# Side-chain swaps in a nanobody against an HTH dtxR-type domain-containing protein

The target was an HTH dtxR-type domain-containing protein from Bacillota.

Target sequence: MRTRESEEMYLETILLLKKKKGNVRSVDVVEELGYAKSSVSRAVNLLIQKGYVNMDRNGDLTLTASGEEKASSVFERHYYITRALIKIGADAALAEANACRIEHVVSDDMFELIKKFAACD

Starting nanobody, numbered sequentially along the chain: EVQLLESGGGEVQPGGSLRLSCAASGFDVDDRSMSWYRQAPGKQREWVSTIILLDYTLYAESVKGRFTISRDNAKNTLYLQMSSLRAEDTAVYYCATDEERPGRDSGSVDLYWGQGTLVTVKP

Predicted complex (target, then binder):
């Protein structure tokens, strides 16, 4: 798994869990993703080191402003890729399922082209 | 268990408006993509609109500008506000969702469906 894809998956997961729960801890992330506890712990610590995540003394995780921006950009990618795939003829469910496969791995330059195509009527 | 219950269908004159509701249970409506589909008599079921995470919205060309999809998380309900209705909008409207979250390596396009609500636009 690429480092960018892994980081985006963790940040996305934390963002969505914070919407559901007042307190989100590493165990909640383990349960949601089904990854090993040691892998999740290492990834969370790296995201804290990079300034995307904060952890308080009770283990509660929160996203920093930059972490929220990075997580939110994944959802924007999802939206525009889905829209582009519908435009080329995919059924909406098929488009969304495949947008999920693409959104983490497409380069920024290619995404900007996809976005322009999706927005063009 | 995922359950979807549509309501709000009925008869309406051309140019009229209706709001469809889809009460969801077994999951939170803001945790996944939610869609409306419709099926006119003798035709295949067709996609109408989808609301995805963070409330991005998508519309079929035939309804763009006339229909608005939304959801109320407190009521756990999905809506479709329909306006400027036409005879070709006559159909049974279905609420749908995929149980699996996008990005879960499902590959499946199977959807959970409600029973549908009939919208009739008089000629």
């Amino acid at each position: 798994m690429r480092t960018r894809e892994s980081e985006e998956m963790y940040l996305e997961t934390i963002l969505l869990l914070k919407k559901k729960k007042g307190n989100v801890r590493s165990v909640d992330v383990v349960e949601e993703l089904g990854y090993a506890k040691s892998s999740v712990s290492r990834a969370v610590n790296l995201l804290i080191q990079k300034g995307y995540v904060n952890m308080d003394r009770n283990g509660d995780l929160t996203l920093t402003a930059s972490g929220e921006e990075k997580a939110s950009s994944v959802f924007e990618r999802h939206y525009y890729i889905t829209r582009a795939l519908i435009k080329i003829g995919a059924d909406a469910a098929l488009a969304e399922a495949n947008a999920c496969r693409i959104e983490h791995v497409v380069s920024d330059d290619m995404f900007e082209l996809i976005k322009k195509f999706a927005a063009c009527d | 268990e995922v359950q979807l219950l549509e309501s709000g269908g009925g008869e309406v004159q051309p140019g009229g408006s209706l709001r469809l509701s889809c009460a969801a249970s077994g999951f939170d409506v803001d945790d996944r993509s939610m869609s409306w589909y419709r099926q006119a008599p003798g035709k295949q079921r067709e996609w109408v609109s989808t609301i995805i995470l963070l409330d991005y919205t998508l519309y079929a060309e035939s309804v763009k500008g006339r229909f608005t999809i939304s959801r109320d998380n407190a009521k756990n309900t999905l809506y479709l506000q329909m306006s400027s209705l036409r005879a070709e909008d006559t159909a049974v409207y279905y609420c749908a969702t995929d149980e699996e979250r996008p990005g879960r390596d499902s590959g499946s396009v199977d959807l959970y469906w409600g029973q549908g609500t009939l919208v009739t636009v008089k000629p």

All structures and outcomes were computed rather than measured, so each statement about binding is a prediction drawn from a modelled interface.

## D28A, L58D and P102T

The variant carrying D28A, L58D and P102T scored far below the starting design, which remained the template. Framework residue L58 had rested against target Y79, T82 and R83, and P102 in CDR3 against target E96 and C100, while D28 in CDR1 had no stable partner. The variant could not be placed reliably. A carboxylate in place of a packed leucine was a plausible cause, although the swaps were not separated.

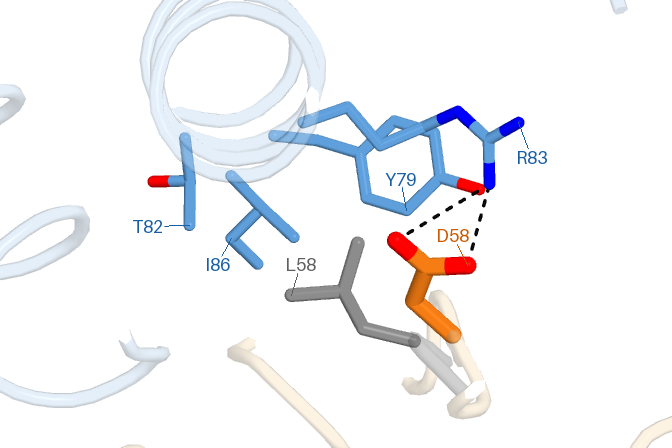
L58D beside target Y79, T82, R83 and I86, with the old side chain gray, the new one orange and target residues blue. Only one of the repeated predictions is pictured each time, with dashes for its possible hydrogen bonds; only those that persist from model to model count as bonds in the text.

## L54F and V109M

Together, L54F and V109M were predicted to be severely damaging. In the template, L54 in CDR2 lay against target F75, and V109 in CDR3 against target A93 and L94. No dependable binding arrangement emerged for the variant. Both swaps kept hydrophobic character while adding bulk, suggesting that at least one site had little spare room.

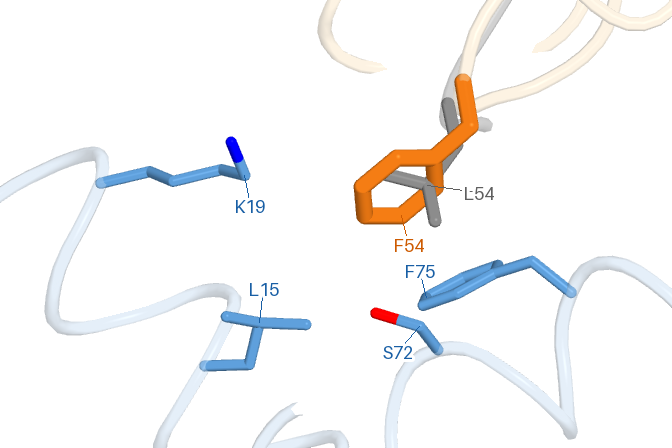
L54F with target L15, K19, S72 and F75.

## D31Y, E100N and P102L

With D31Y, E100N and P102L, the modelled interaction got stronger, and this variant became the template. In CDR1, Y31 gave up the aspartate's salt bridge to target K20 and lay against target L16, K20 and E32. In CDR3, L102 met target L16 and E32 instead of E96 and C100, and N100 grazed target A97 where E100 had made no lasting contact. Binder D105 also reached target R101. Covering target L16 or shedding negative charge near the target's glutamates may have helped, but no single swap could be credited.

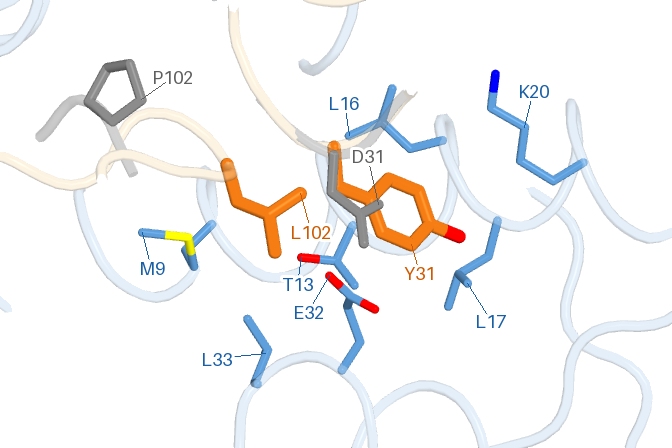
P102L and D31Y near target L16, K20 and E32, with the old binder laid onto the new pose.

## L54V, Y56K and R101N

The combination of L54V, Y56K and R101N was much less likely to bind, by the model. Binder L54 had nestled among target L15, L16, K19 and F75, and its CDR2 neighbour Y56 had covered target F75, E76 and Y79. Binder R101 in CDR3 had no regular partner. The variant's position was uncertain, but a shorter side chain at 54 and a charge replacing the ring at 56 may have undermined this largely hydrophobic patch.

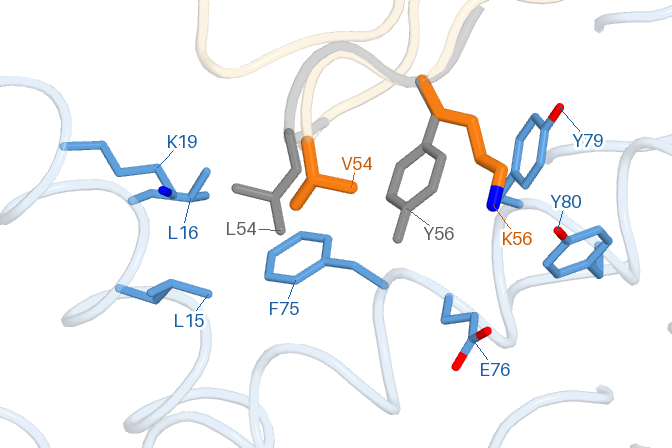
L54V and Y56K near target L16, K19, F75 and Y79, with the variant laid onto the earlier pose.

## I52Y

On its own, I52Y weakened the modelled interaction. In CDR2, I52 had contacted target Y79 and E96. The tyrosine kept both, reached target H78 and hydrogen-bonded to E96. Binder L54 gained target S72, and a backbone hydrogen bond linked binder T57 to target Y79. However, binder S33 lost its hydrogen bond to target E96, and binder L58 and D105 parted from target T82 and R101, respectively. The new hydroxyl may have competed with S33 for the glutamate.

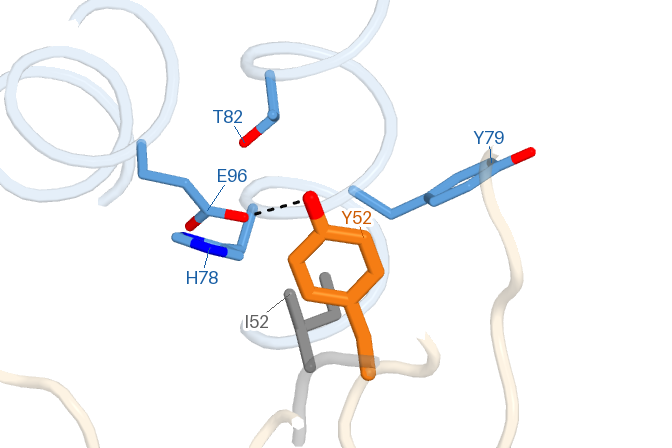
I52Y among target H78, Y79, T82 and E96.

## L58I and S106W

Pairing L58I with S106W gave a variant that scored far below the template. Binder L58 had sat against target Y79, T82 and R83, whereas S106 in CDR3 had no consistent contact. Without a trustworthy model of the complex, the cause stayed open: isoleucine's branching may have fitted the target helix poorly, or tryptophan may have disturbed the loop.

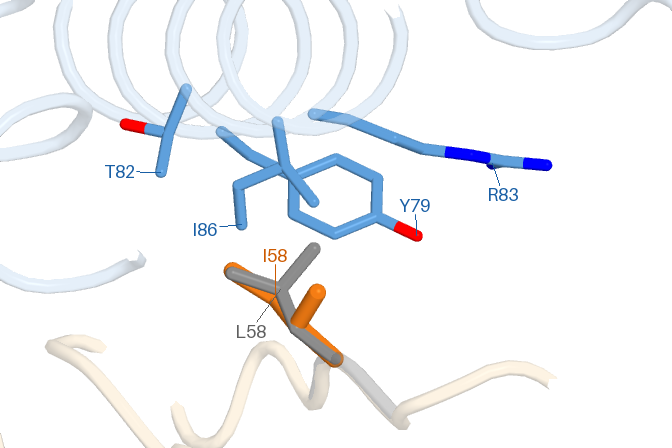
L58I near target Y79, T82, R83 and I86, with the variant superimposed on the earlier pose.

## D98R

The CDR3 swap D98R was predicted to be advantageous and was carried forward. The aspartate had no persistent contact, whereas the arginine lay across target A93 and A97, although binder D105 let go of target R101. Alanines leave a helix face open to a long side chain, so the added reach probably helped. A positive charge may also have suited nearby target E96.

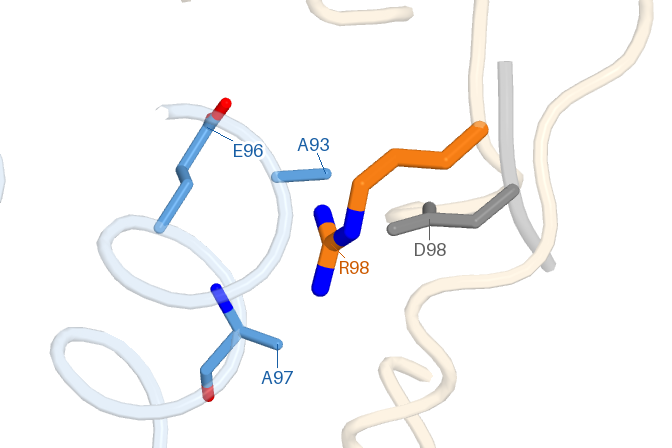
D98R beside target A93, E96 and A97.

## Y31F

Y31F left the modelled interaction about the same, and the template was kept. In this template, Y31 touched only target K20. Phenylalanine contacted target L16, L17, K20 and E32, and binder R101 formed a salt bridge with E32. The wider contacts brought no evident benefit, and the tyrosine hydroxyl appeared dispensable.

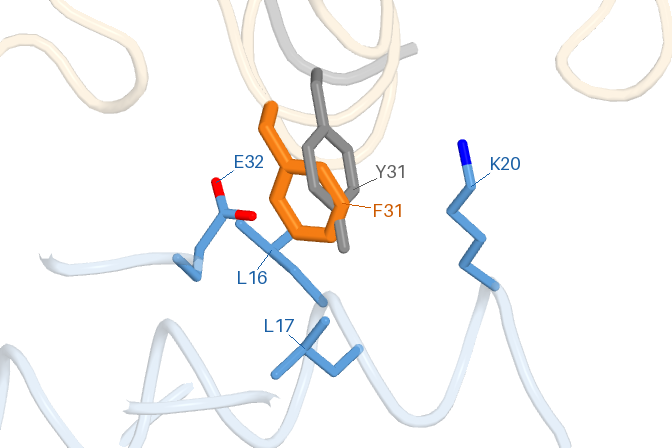
Y31F with target L16, L17, K20 and E32.

## S33T and T57R

S33T and T57R were predicted to be tolerated, scoring about level with the template, and were not retained. In CDR1, T33 preserved the serine's hydrogen bond to target E96 and added packing there. Binder position 57 only brushed target Y79 with either side chain. Elsewhere, binder I52 reached target H78, binder L54 reached target L16, and binder R98 paired with the charge of target E96. Keeping a small hydroxyl-bearing residue at 33 probably preserved what mattered.

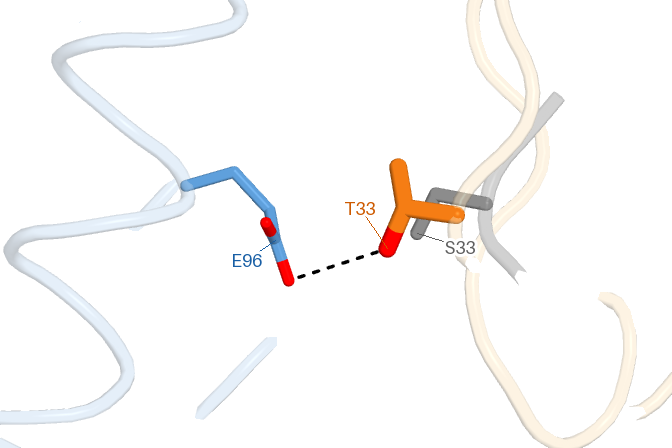
S33T next to target E96.

## Y56V, G107N and L111S

The modelled interaction became much weaker with Y56V, G107N and L111S. Valine at 56 held target Y79 but lost F75, and serine at 111 in CDR3 lost the leucine's contact with target A93. Binder position 107 skimmed target A97 as before. Also gone were the hydrogen bond from binder Y37 to target D91 and the packing of binder I52 and R98 against target Y79 and A93, respectively. Thinning two hydrophobic patches at once was the likely cost.

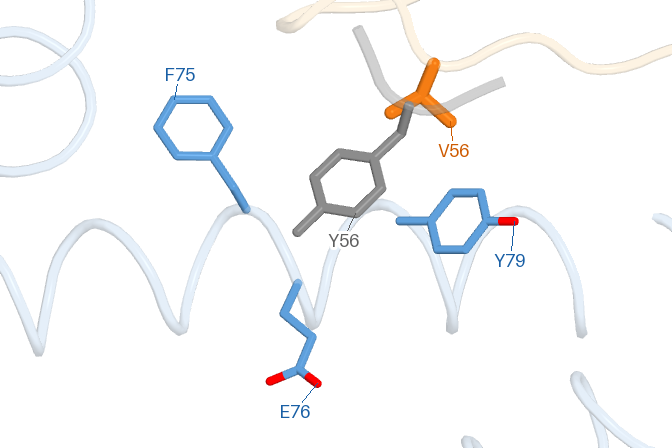
Y56V facing target F75, E76 and Y79.

## R98S

R98S made the nanobody less likely to bind, by the model. Serine kept neither of the arginine's contacts with target A93 and A97. This suggested that arginine contributed something of its own, through length or charge, beyond removing the original aspartate.

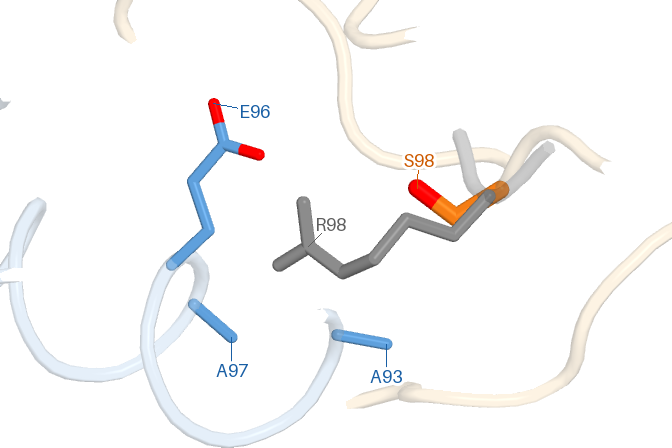
R98S with target A93, E96 and A97.

## L54D

The L54D variant scored below the template. Leucine had leaned on target K19 and F75, while aspartate formed a salt bridge with K19 and lost F75. A charge pair with a flexible lysine apparently did not repay the loss of nonpolar packing.

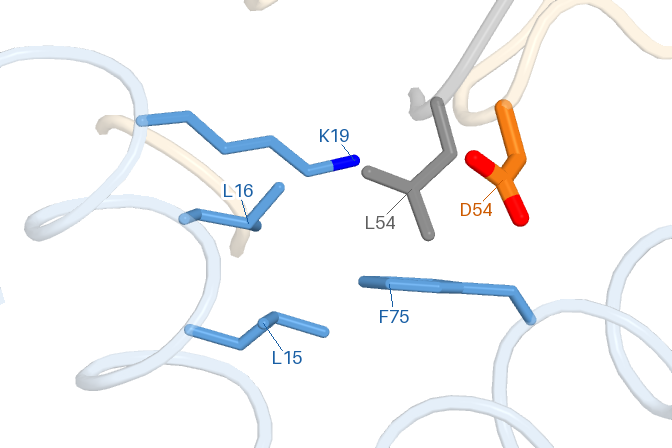
L54D among target L15, L16, K19 and F75.

## R98N and V109I

Introducing R98N with V109I was predicted to be damaging. Asparagine at 98 lost target A93 and A97, while isoleucine at 109 kept the valine's contacts with target A93 and L94. Binder I52, R101 and D105 gained target H78, E32 and R101, respectively, without compensating. The resemblance to R98S pointed to the missing arginine, although V109I could have contributed.

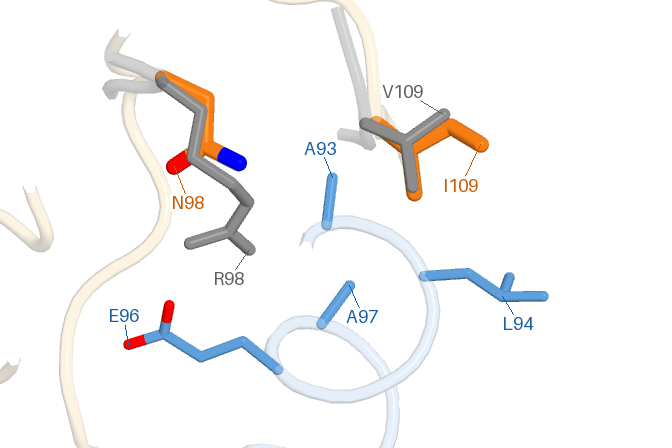
V109I and R98N beside target A93, L94, E96 and A97.

## I52F and L102P

I52F and L102P together strengthened the modelled interaction, giving a new template. F52 kept the isoleucine's contacts with target Y79 and E96 and added H78 and T82. The restored proline at 102 met target E12 and L16, where leucine had met L16 and F75. Target E32 gained a hydrogen bond from binder Y31 and a salt bridge from binder R101, and binder T57 made a backbone hydrogen bond with target Y79. Binder Y37, L53 and L58 lost target D91, L16 and T82, respectively.

Unlike tyrosine, phenylalanine at 52 left the bond between binder S33 and target E96 intact. A ring without a hydroxyl may therefore have suited the site, although its effect was not separated from the proline's.

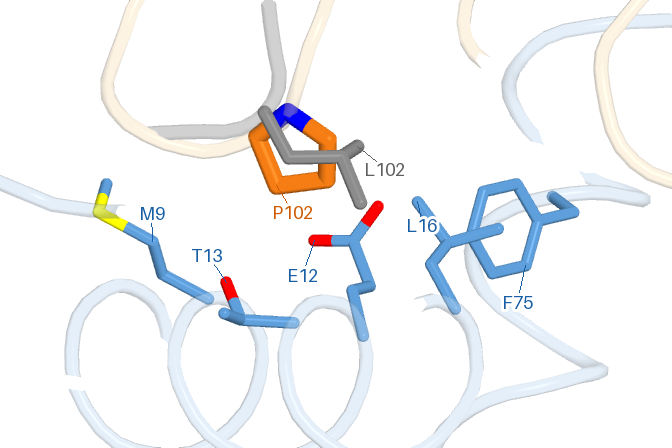
L102P near target M9, E12, T13, L16 and F75.

## Y31E

The Y31E variant scored about the same as the template and was not adopted. Tyrosine had contacted target L16 and E32, hydrogen-bonding to the latter, whereas glutamate formed a salt bridge with target K20. This mixed surface seemed to accept either a ring or a complementary charge.

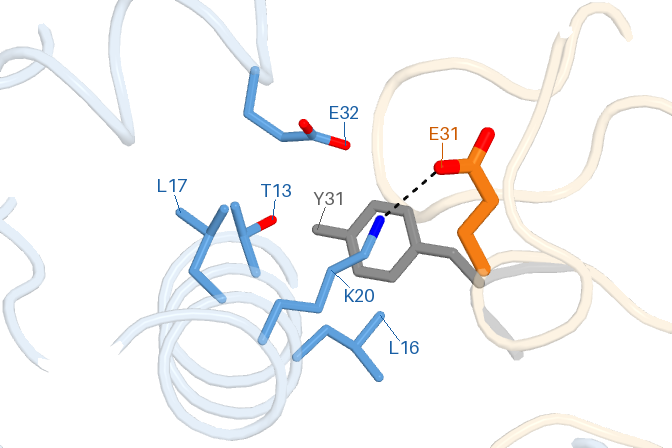
Y31E with target T13, L16, L17, K20 and E32.

## D28N, Y56H and D105H

By the model, binding was far less likely after D28N, Y56H and D105H. Binder position 28 traded a salt bridge with target K20 for glancing contact with K19 and K20. H56 retained target Y79 but lost F75 and E76. Binder position 105, previously set against target C100, only grazed target M9, C100, R101 and H104. Binder Y31 and L54 lost target E32 and K19, while binder L53 and R98 gained target L16 and E96, respectively. The loss of F75 echoed Y56V, but any of the swaps could have mattered.

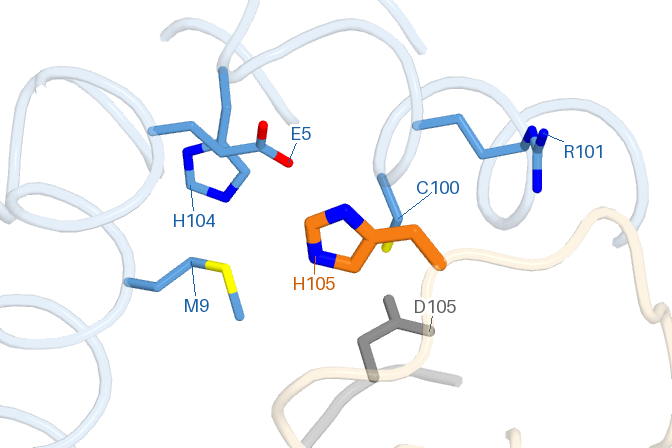
D105H near target M9, C100, R101 and H104, with the old binder laid onto the new pose.

## S33R, N100D and S108L

The set of S33R, N100D and S108L was predicted to be highly damaging. Binder S33 and N100 had both hydrogen-bonded to target E96. R33 instead bonded to and lay against target H78, and D100 made no stable contact. L108 in CDR3 lost the serine's light touch on target A97. Binder D28 also lost its salt bridge to target K20, and binder Y31 and F52 their packing against target E32 and E96, respectively. Stripping E96 of its partners while placing an acid nearby was a plausible explanation.

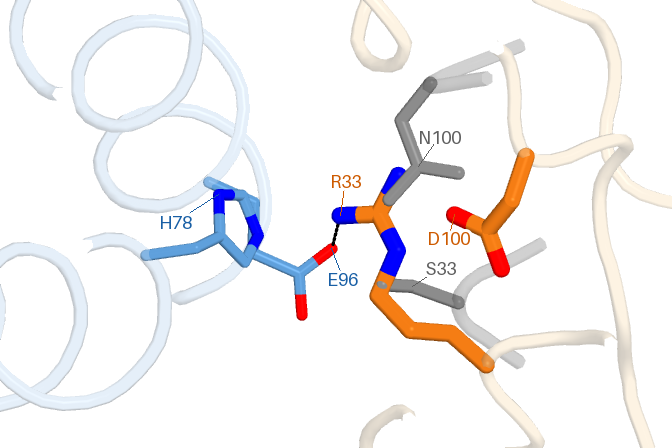
S33R and N100D beside target H78 and E96.

## D31Y, I52F, D98R and E100N combined

The best design was the template established by I52F and L102P, which scored far above the start and had a confidently predicted interface. With position 102 back to proline, its net swaps were D31Y, I52F, D98R and E100N.

Final sequence: EVQLLESGGGEVQPGGSLRLSCAASGFDVDYRSMSWYRQAPGKQREWVSTIFLLDYTLYAESVKGRFTISRDNAKNTLYLQMSSLRAEDTAVYYCATRENRPGRDSGSVDLYWGQGTLVTVKP

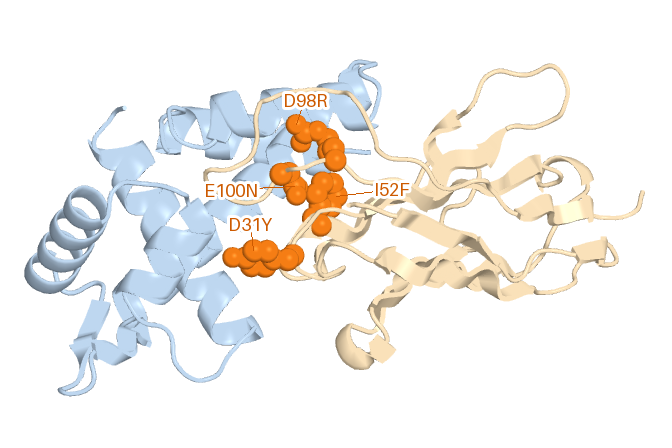
The whole final complex, with the target pale blue, the binder pale orange and side chains that differ from the start as orange spheres.

## What the predictions favored

The predictions favored a hydrophobic binder surface over the target helix bearing F75, H78 and Y79, built from F52, Y56 and leucines at 53, 54 and 58. Binder W47 covered target I86 and A92, while binder V109 and L111 supplied aliphatic packing around target A93. Binder position 98 did best with a long arginine reaching target A97, a preference supported by single swaps.

Target E96 was best served by compact, neutral hydrogen-bond donors: serine or threonine at binder position 33 and asparagine at 100. Binder D28 and R101 complemented the charges of target K20 and E32, and binder P102 lay against target E12 and L16. Binder position 31 was permissive, accepting tyrosine, phenylalanine or glutamate.

The clearest things to avoid in the binder were tyrosine at 52, aspartate at 54 and a short polar residue at 98. Every variant that replaced Y56 or L58 also scored far below its template, as did the one that removed both donors to target E96, although each carried other swaps. Added contacts alone did not ensure stronger predicted binding, and the predictions generally favored preserving the aromatic packing and the hydrogen bonds to E96.